The target was the sulfur relay protein TusB/DsrH from Coprothermobacter.

Target sequence: MSLIMVKFSPNGKMLNSLLFDAAMDGDDLLLIQDGVLYAVAKPELVDELKERGVNVYACKDDLIARGYDPSTVNANVVDYEGIVDLIEKNPKIIS

Starting nanobody, numbered sequentially: EVQLVESGGGLVQPGGSLRLSCTTSTSVSSIDLIGWYRQAPGKQRELVASIVRSGTTYYADSMKGRFTISRDNARNTVFLEMNNLTTEDTAVYYCNAIIEEAYGDLAEYWGQGTQVTVSS

Co-folded model of the target and the binder:
């Protein structure tokens, strides 16, 4: 079981398709910062991950900061406390 | 590289209307998320409206009912129709595009902005 954290790379390309491809049944995948835009722009990707058995999360505050209503996304919306819980329960974090 | 060019800004009286255009150098139908942000002097840039490739639209709560985003794929153009403008709508309006590149990364592009001034 792993927590996969998806965000923007400030210096260039992060092979995010590899992160999405590496996610397995039972993993947690967390969209944070500009990574929340995957849930807005590509909801089909979130659906594919969920069908694979991945638990997909999006940071509530990062969605709101970008002007989006958290209720419109098909990921599990989490606040800071929920993010801490995800970090604490996962022995391995991939980002 | 994707280029975005805004137009349609200008001076308008309170209660007036403007239509902004954002013309893209690539096919607008290939852009995953495109929309409008604005920045007033001394304030942070904020989302106004956006549209996903599938046609789903998003609006900031304060803009709902007054502003309409739409897309013309044939013209590679996204529009922002702004109605019932007030002085609080005075800002530089920026077109923003999010495109998935090879290997799944999101790339972000910005236009240079167009000034909207609402003044009596």
């Amino acid at each position: 079981m792993s927590l996969i954290m998806v965000k923007f790379s400030p210096n260039g390309k992060m092979l995010n398709s590899l992160l999405f491809d590496a996610a397995m049944d039972g993993d947690d995948l967390l969209l944070i910062q500009d990574g929340v835009l995957y849930a807005v722009a590509k909801p089909e990707l979130v659906d594919e991950l969920k069908e694979r058995g991945v638990n997909v999360y999006a940071c509530k505050d990062d969605l709101i900061a970008r002007g989006y209503d958290p209720s419109t996304v098909n990921a599990n919306v989490v606040d800071y406390e929920g993010i801490v819980d995800l970090i604490e329960k996962n022995p391995k974090i991939i980002s | 590289e994707v280029q975005l060019v805004e137009s349609g800004g200008g001076l308008v009286q309170p209660g007036g209307s403007l239509r902004l255009s954002c013309t893209t150098s690539t096919s607008v139908s290939s852009i995953d998320l495109i929309g409008w942000y604005r920045q007033a002097p001394g304030k942070q840039r904020e989302l106004v409206a956006s549209i996903v490739r599938s046609g789903t639209t998003y609006y900031a709560d304060s803009m709902k009912g007054r502003f309409t985003i739409s897309r013309d794929n044939a013209r590679n153009t996204v529009f922002l129709e702004m109605n019932n403008l007030t002085t609080e709508d005075t800002a530089v309006y920026y077109c923003n595009a999010i495109i998935e590149e090879a290997y799944g990364d999101l790339a972000e592009y910005w236009g240079q902005g167009t000034q909207v001034t609402v003044s009596s």

All structures and effects described here were computed from models of the binding interface, not measured.

The p.Tyr103Trp/p.Leu106Ala mutant was scored against the parent sequence, and its predicted binding was far worse. In the binder's CDR3, Tyr103 had hydrogen-bonded to the target's Asn16 and Ser17, while Leu106 lay against Phe8, Leu37 and Tyr38. The mutant could not be placed reliably, so neither mutation could be blamed individually.

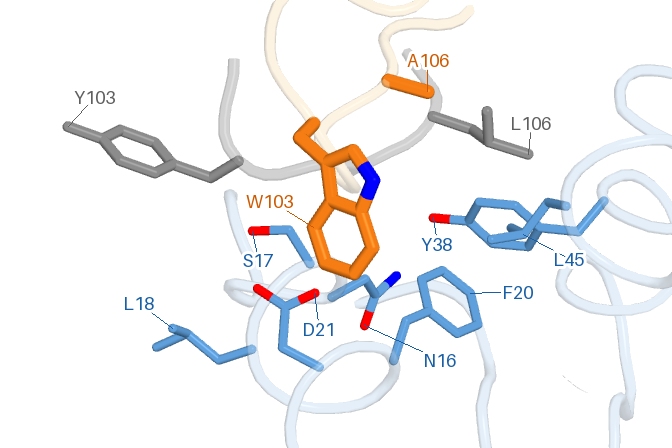
p.Tyr103Trp/p.Leu106Ala overlaid on the parent's pose near target Asn16, Ser17 and Tyr38, with old side chains gray, new ones orange and target residues blue. Only one of the repeated predictions is pictured each time, with dashes for its possible hydrogen bonds; some don't hold up in repeat predictions, and the text doesn't count them.

The binder bearing p.Asp32Trp/p.Ser50Trp was predicted to engage the target much less tightly than the parent. Asp32 in CDR1 had formed a salt bridge with target Lys42, and Ser50 in CDR2 a hydrogen bond with Tyr68. No convincing complex emerged, perhaps because the bulky rings did not fit.

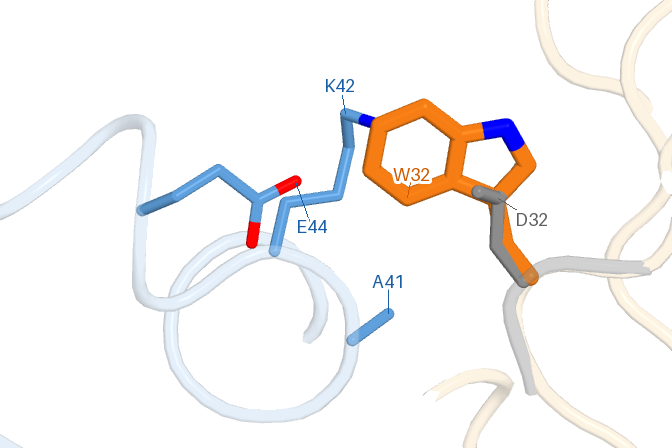
p.Asp32Trp overlaid on the parent's pose near target Ala41, Lys42 and Glu44.

Mutant p.Asp32Leu/p.Gly104Asn showed enhanced binding in the model. Leu32 traded the salt bridge for packing against target Ala41 and Lys42. In CDR3, Asn104 kept glycine's backbone hydrogen bond to target Tyr38, added one to Lys42, and nestled against Ser17, Phe20 and Leu45. The binder's Arg53 also paired with target Glu44, although Tyr103 lost its bonds to Ser17. Fuller packing probably helped, and the pair entered the parent sequence.

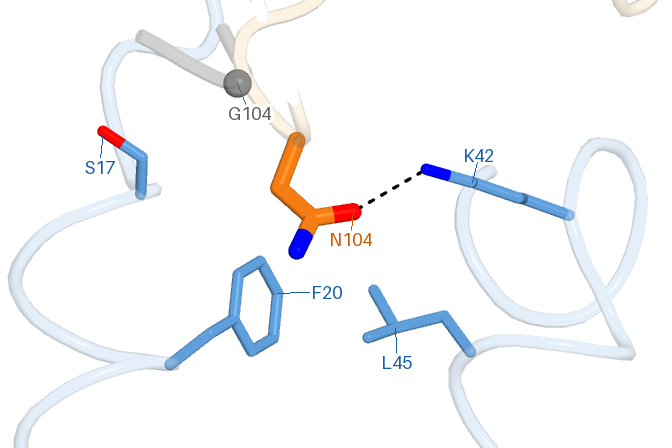
p.Gly104Asn beside target Ser17, Phe20, Lys42 and Leu45.

On the next prediction, p.Val52Gln made binding stronger. Valine in CDR2 had only grazed target Val40 and Ala41, whereas the longer, polar glutamine hydrogen-bonded to the Val40 backbone. That bond likely explained the gain, alongside new contact between binder Ile98 and target Ala41. The mutation was kept.

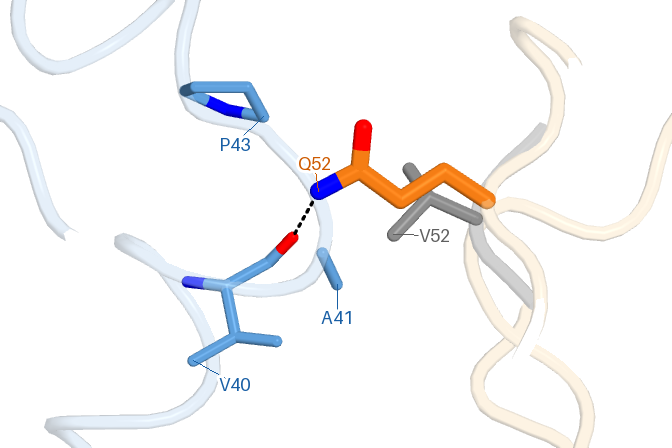
p.Val52Gln beside target Val40, Ala41 and Pro43.

Computed affinity following p.Tyr103Met/p.Glu108Leu decreased sharply. Position 103 made little contact with either side chain. In CDR3, Leu108 still touched target Phe8, removed a negative charge near Asp34 and gained a backbone hydrogen bond with Gly12. These seemingly harmless changes did not explain the loss.

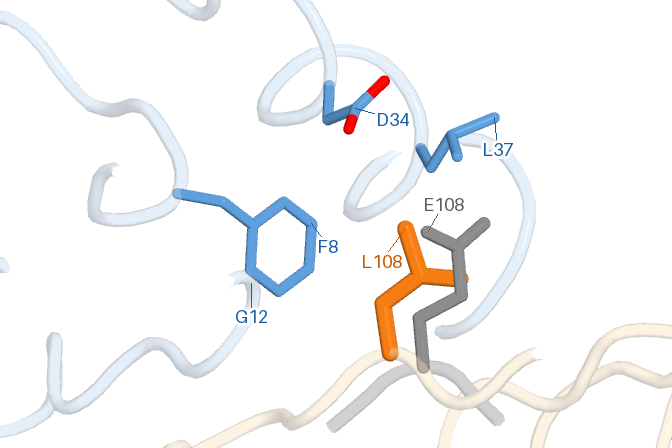
p.Glu108Leu among target Phe8, Gly12, Asp34 and Leu37.

Once p.Asn104Trp/p.Asp105Asn was introduced, the nanobody became a weaker predicted binder. Trp104 extended its packing to target Leu49 but lost the hydrogen bond to Lys42. Its CDR3 neighbour Asn105 held the target backbone at Asn16 and Ser17, but dropped aspartate's additional bond to Ser17. Extra hydrophobic contact apparently did not repay the polar losses.

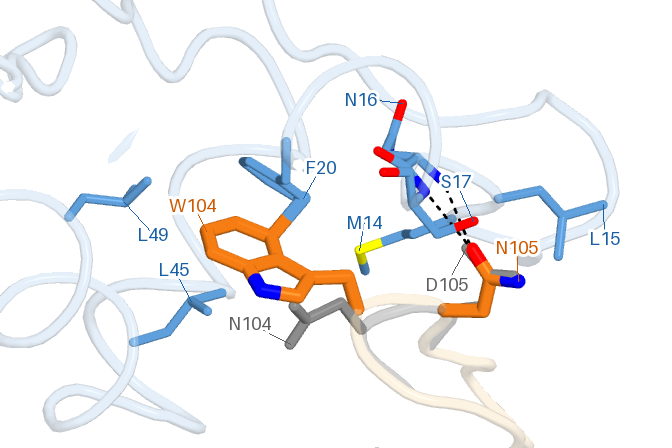
p.Asn104Trp/p.Asp105Asn near target Asn16, Ser17, Phe20, Leu45 and Leu49.

The p.Ile98Val/p.Leu106Ile mutant was judged to bind better than the parent in the model. In CDR3, the smaller Val98 touched target Leu37 as well as Ala41. Ile106 retained leucine's packing against target Met14 and Tyr38 and its backbone bond with Met14. A subtly better hydrophobic fit was plausible, and both mutations were carried forward.

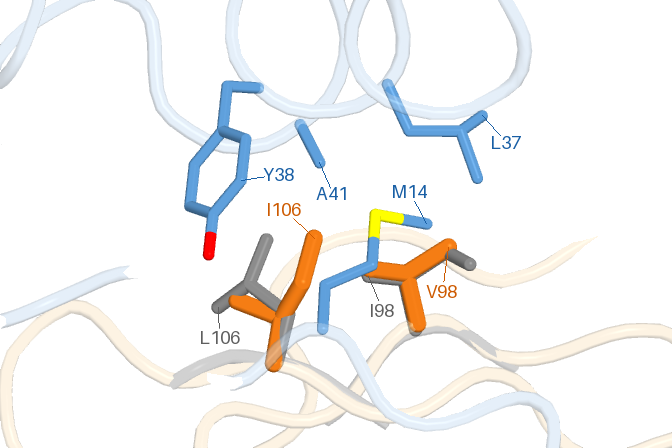
p.Ile98Val/p.Leu106Ile against target Met14, Leu37, Tyr38 and Ala41.

The binder bearing p.Glu108Ser was expected to hold the target far less tightly. In the current parent, Glu108 formed a salt bridge with target Arg66 and a backbone hydrogen bond with Gly12. Serine lost both and merely brushed Phe8, suggesting that glutamate's interactions outweighed any repulsion from nearby Asp34.

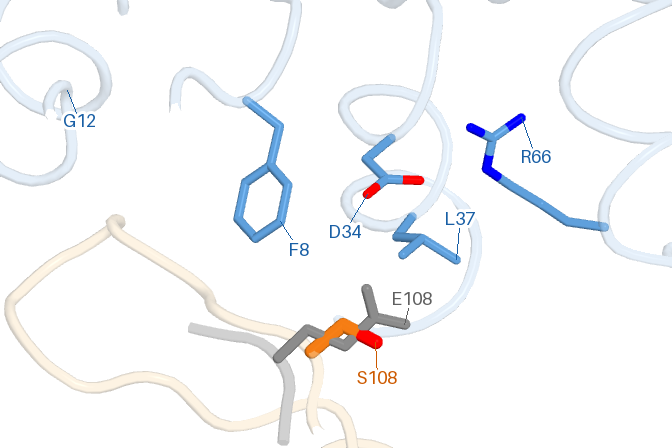
p.Glu108Ser near target Phe8, Gly12, Asp34 and Arg66.

With mutant p.Asn104His/p.Ile106Trp, predicted binding was greatly diminished. Both parent residues had sat against target Tyr38 or bonded to it, and their replacements yielded no dependable pose. Two rings may have crowded this region, but their effects could not be separated.

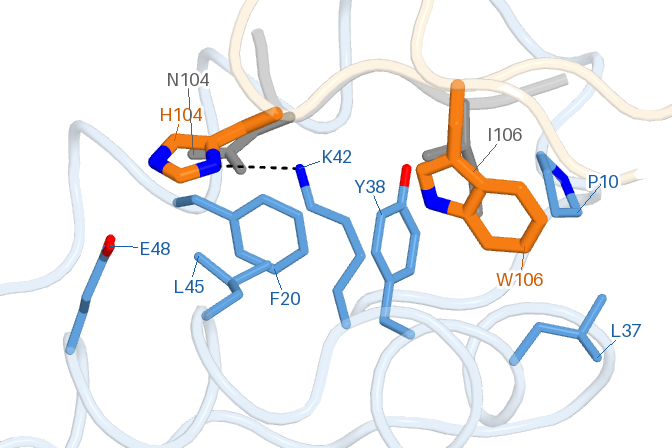
p.Asn104His/p.Ile106Trp near target Phe20, Leu37, Tyr38 and Lys42.

By prediction, p.Arg53Gln/p.Glu101Trp made binding essentially no different. Gln53 in CDR2 gave up the salt bridge to target Glu44 and found no stable partner. Trp101 in CDR3 exchanged a salt bridge with target Lys13 for packing on Leu15. Either these ion pairs mattered little or the packing compensated, and the parent was retained.

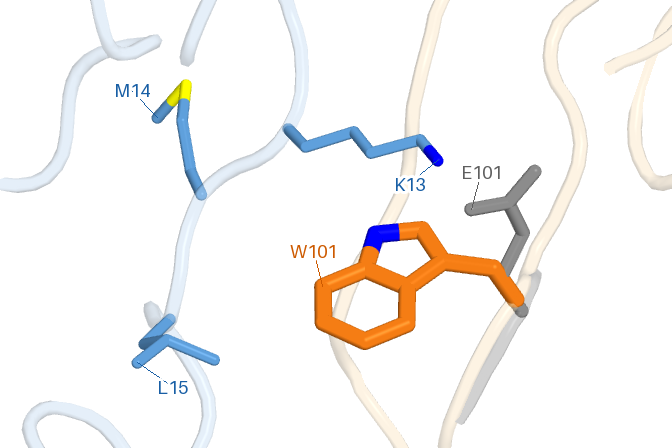
p.Glu101Trp beside target Lys13, Met14 and Leu15.

Modelled affinity following p.Ile106Phe fell steeply. Phenylalanine lay against target Tyr38 and Lys42, abandoning both the packing and the backbone bond with Met14. The binder's Asn104 also lost its bond to Tyr38, and Leu32 its contact with Lys42. The ring seemed to disturb its neighbours' fit as well as its own.

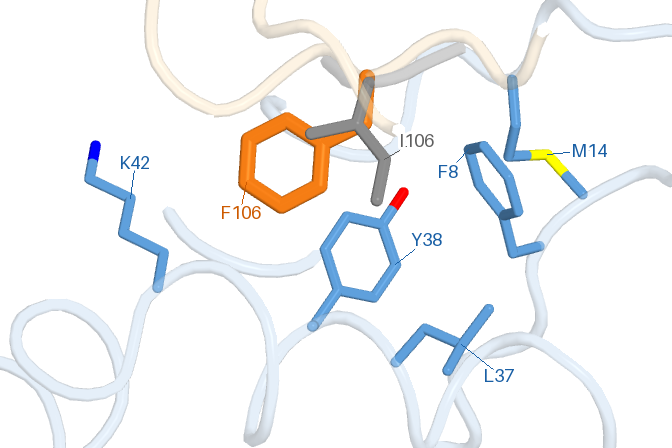
p.Ile106Phe among target Met14, Tyr38 and Lys42.

Once p.Glu101Trp/p.Tyr103Lys was introduced, the nanobody was predicted to bind neither more nor less tightly. Trp101 replaced its salt bridge with packing on target Lys13 and Met14, while Lys103 lost tyrosine's hydrogen bond to Glu48 and scarcely reached Ser17. Both positions appeared tolerant here, but the parent stayed unchanged.

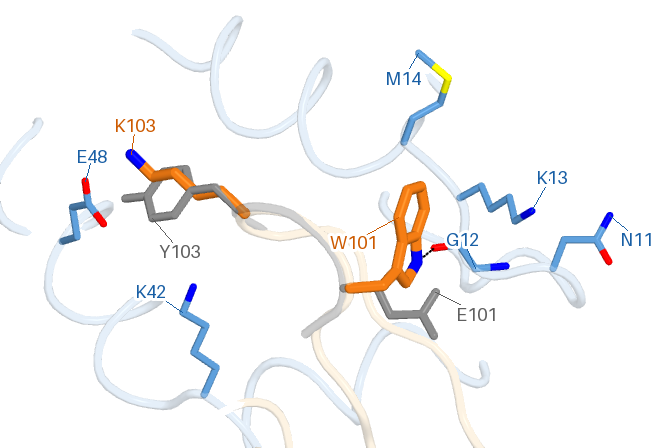
p.Glu101Trp/p.Tyr103Lys near target Lys13, Met14 and Glu48.

The p.Leu33Tyr/p.Ser50Gly mutant was judged far worse in computed binding. Tyr33 in CDR1 kept leucine's contacts with target Val40 and Ala41 and reached Tyr68, but Gly50 lacked the hydroxyl to bond with that residue. The binder's Tyr58 also lost packing on Tyr68 and bonds to the Gly67 and Asp69 backbone. Loosening this network was the likely cost.

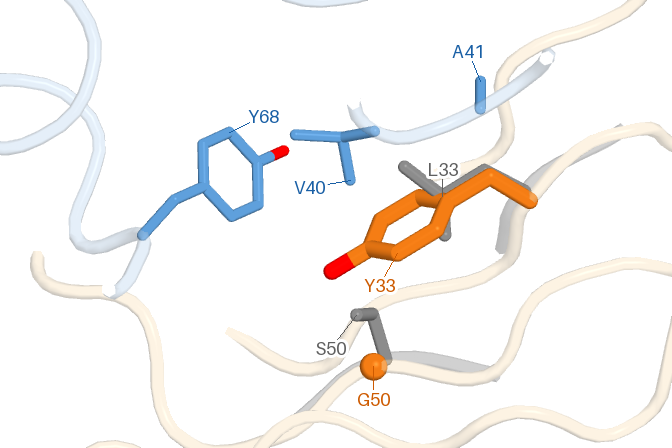
p.Leu33Tyr/p.Ser50Gly near target Val40, Ala41 and Tyr68.

The binder bearing p.Leu32Asp/p.Asn104Gly, which restored two starting residues, engaged the target less tightly in the prediction. Asp32 regained its salt bridge with target Lys42 but sat near the like-charged Glu44, whose pairing with binder Arg53 disappeared. Gly104 gave up asparagine's packing and its bond to Lys42. This supported the earlier gain without apportioning it.

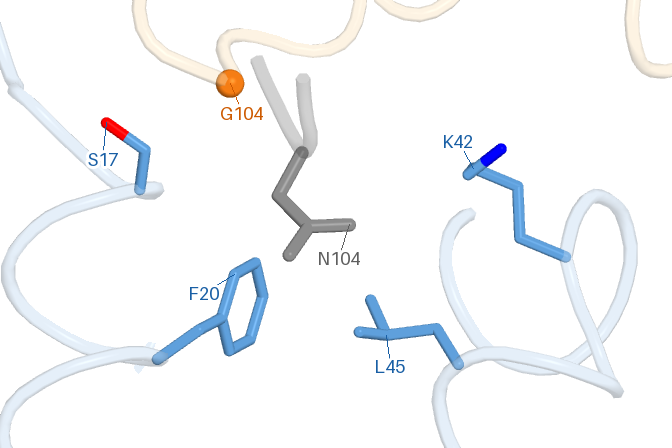
p.Asn104Gly beside target Ser17, Phe20, Lys42 and Leu45.

Mutant p.Glu100Gly/p.Asp105Tyr had severely diminished predicted binding. In CDR3, Glu100 had formed a salt bridge with target Lys42, and Asp105 had hydrogen-bonded to Asn16 and Ser17. With both carboxylates gone, no trustworthy pose was found, so at least one presumably served as an anchor.

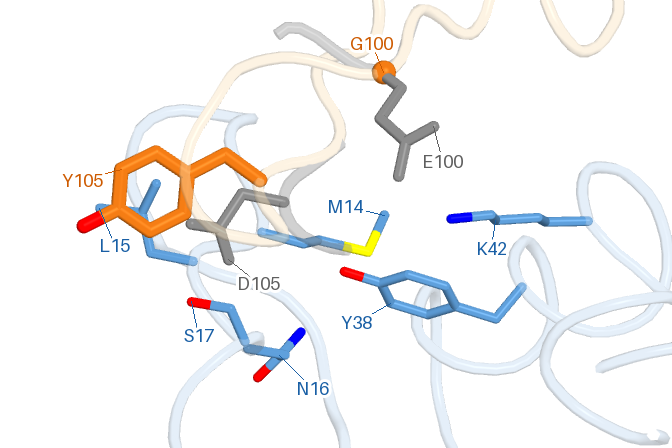
p.Glu100Gly/p.Asp105Tyr overlaid on the parent's pose near target Asn16, Ser17 and Lys42.

According to the model, p.Leu32Ser/p.Glu108Ile made binding much weaker. Ser32 touched target Ala41 but no longer Lys42, and the binder's Arg53 lost its salt bridge. Ile108 rested on target Asp34 and Leu37 instead of bonding with Gly12 and Arg66, which probably contributed, given the result with serine there.

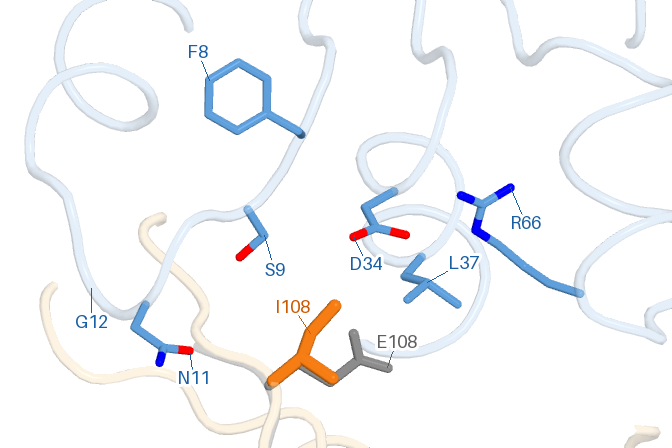
p.Glu108Ile among target Gly12, Asp34, Leu37 and Arg66.

Predicted affinity following p.Val98Trp dropped markedly. Tryptophan left target Ala41, reaching Phe8 and Asp34 while still touching Leu37, and the whole binder shifted. Its Leu33 came off target Val40 and Ala41, and framework Leu47 came off Gly67. The site appeared too small for an indole ring.

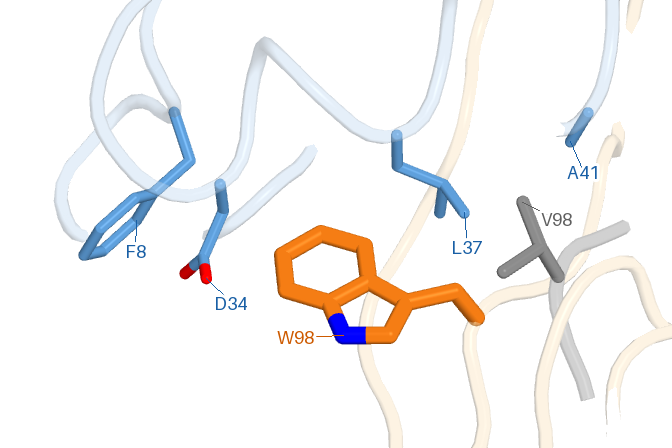
p.Val98Trp among target Phe8, Asp34, Leu37 and Ala41.

Once p.Glu108Gln was introduced, the nanobody became a weaker binder in the model. Glutamine hydrogen-bonded to target Asp34 and touched Leu37, but lost the links to Arg66 and Gly12. It cost less than serine had, yet its similar shape fell short of glutamate, suggesting that the charge mattered.

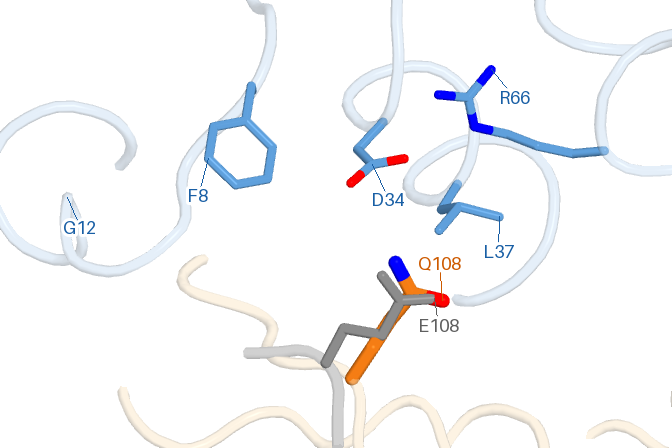
p.Glu108Gln near target Gly12, Asp34, Leu37 and Arg66.

The p.Asn104Gly/p.Ile106Leu mutant was predicted to bind worse than the parent. Gly104 kept only its backbone bond to target Tyr38, and Leu106 moved from Met14 toward Leu37. The binder's Tyr103 gained backbone bonds with target Asn16 and Ser17 while Asp105 lost its bonds to Ser17, an apparently unfavorable rearrangement of CDR3.

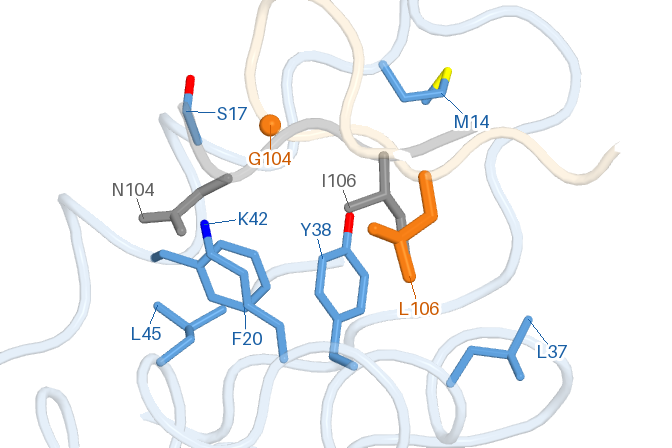
p.Asn104Gly/p.Ile106Leu near target Met14, Phe20, Leu37 and Tyr38.

The best design overall carried p.Asp32Leu/p.Val52Gln/p.Ile98Val/p.Gly104Asn/p.Leu106Ile. Its interface was confidently modelled, and its predicted binding was far better than that of the starting nanobody.

Final sequence: EVQLVESGGGLVQPGGSLRLSCTTSTSVSSILLIGWYRQAPGKQRELVASIQRSGTTYYADSMKGRFTISRDNARNTVFLEMNNLTTEDTAVYYCNAVIEEAYNDIAEYWGQGTQVTVSS

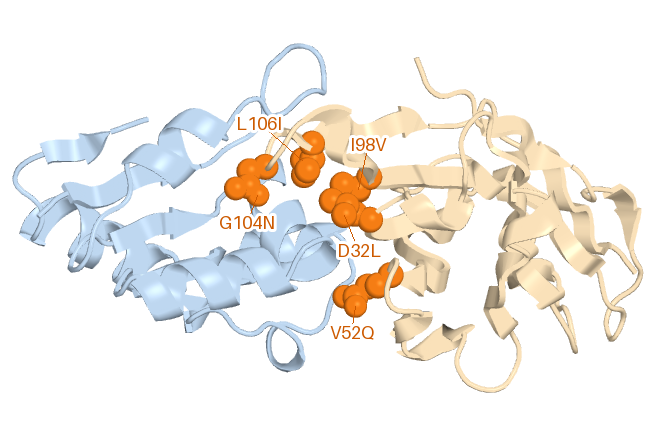
The final complex, with the target pale blue, the binder pale orange and side chains differing from the start as orange spheres.

The predictions favored modest aliphatic side chains at the binder's hydrophobic contacts: Leu32, Leu33 and Val98 over the target's Leu37 to Lys42 stretch, and Ile106 against Met14 and Tyr38. Around these they favored well-placed polar groups, with binder Gln52 reaching the target's Val40 backbone, Asn104 combining packing with a bond to Lys42, and Glu108 pairing with Arg66. Binder Asp105 at target Asn16 and Ser17, Glu100 at Lys42 and Ser50 at Tyr68 also looked worth keeping, although they were only changed in pairs. Positions 53, 101 and, less consistently, 103 accepted substitution. The changes to avoid, on these predictions, were aromatic rings at 98 or 106, loss of the charge at 108, and mutations that loosened binder Tyr58 from the target's Gly67 to Asp69 loop.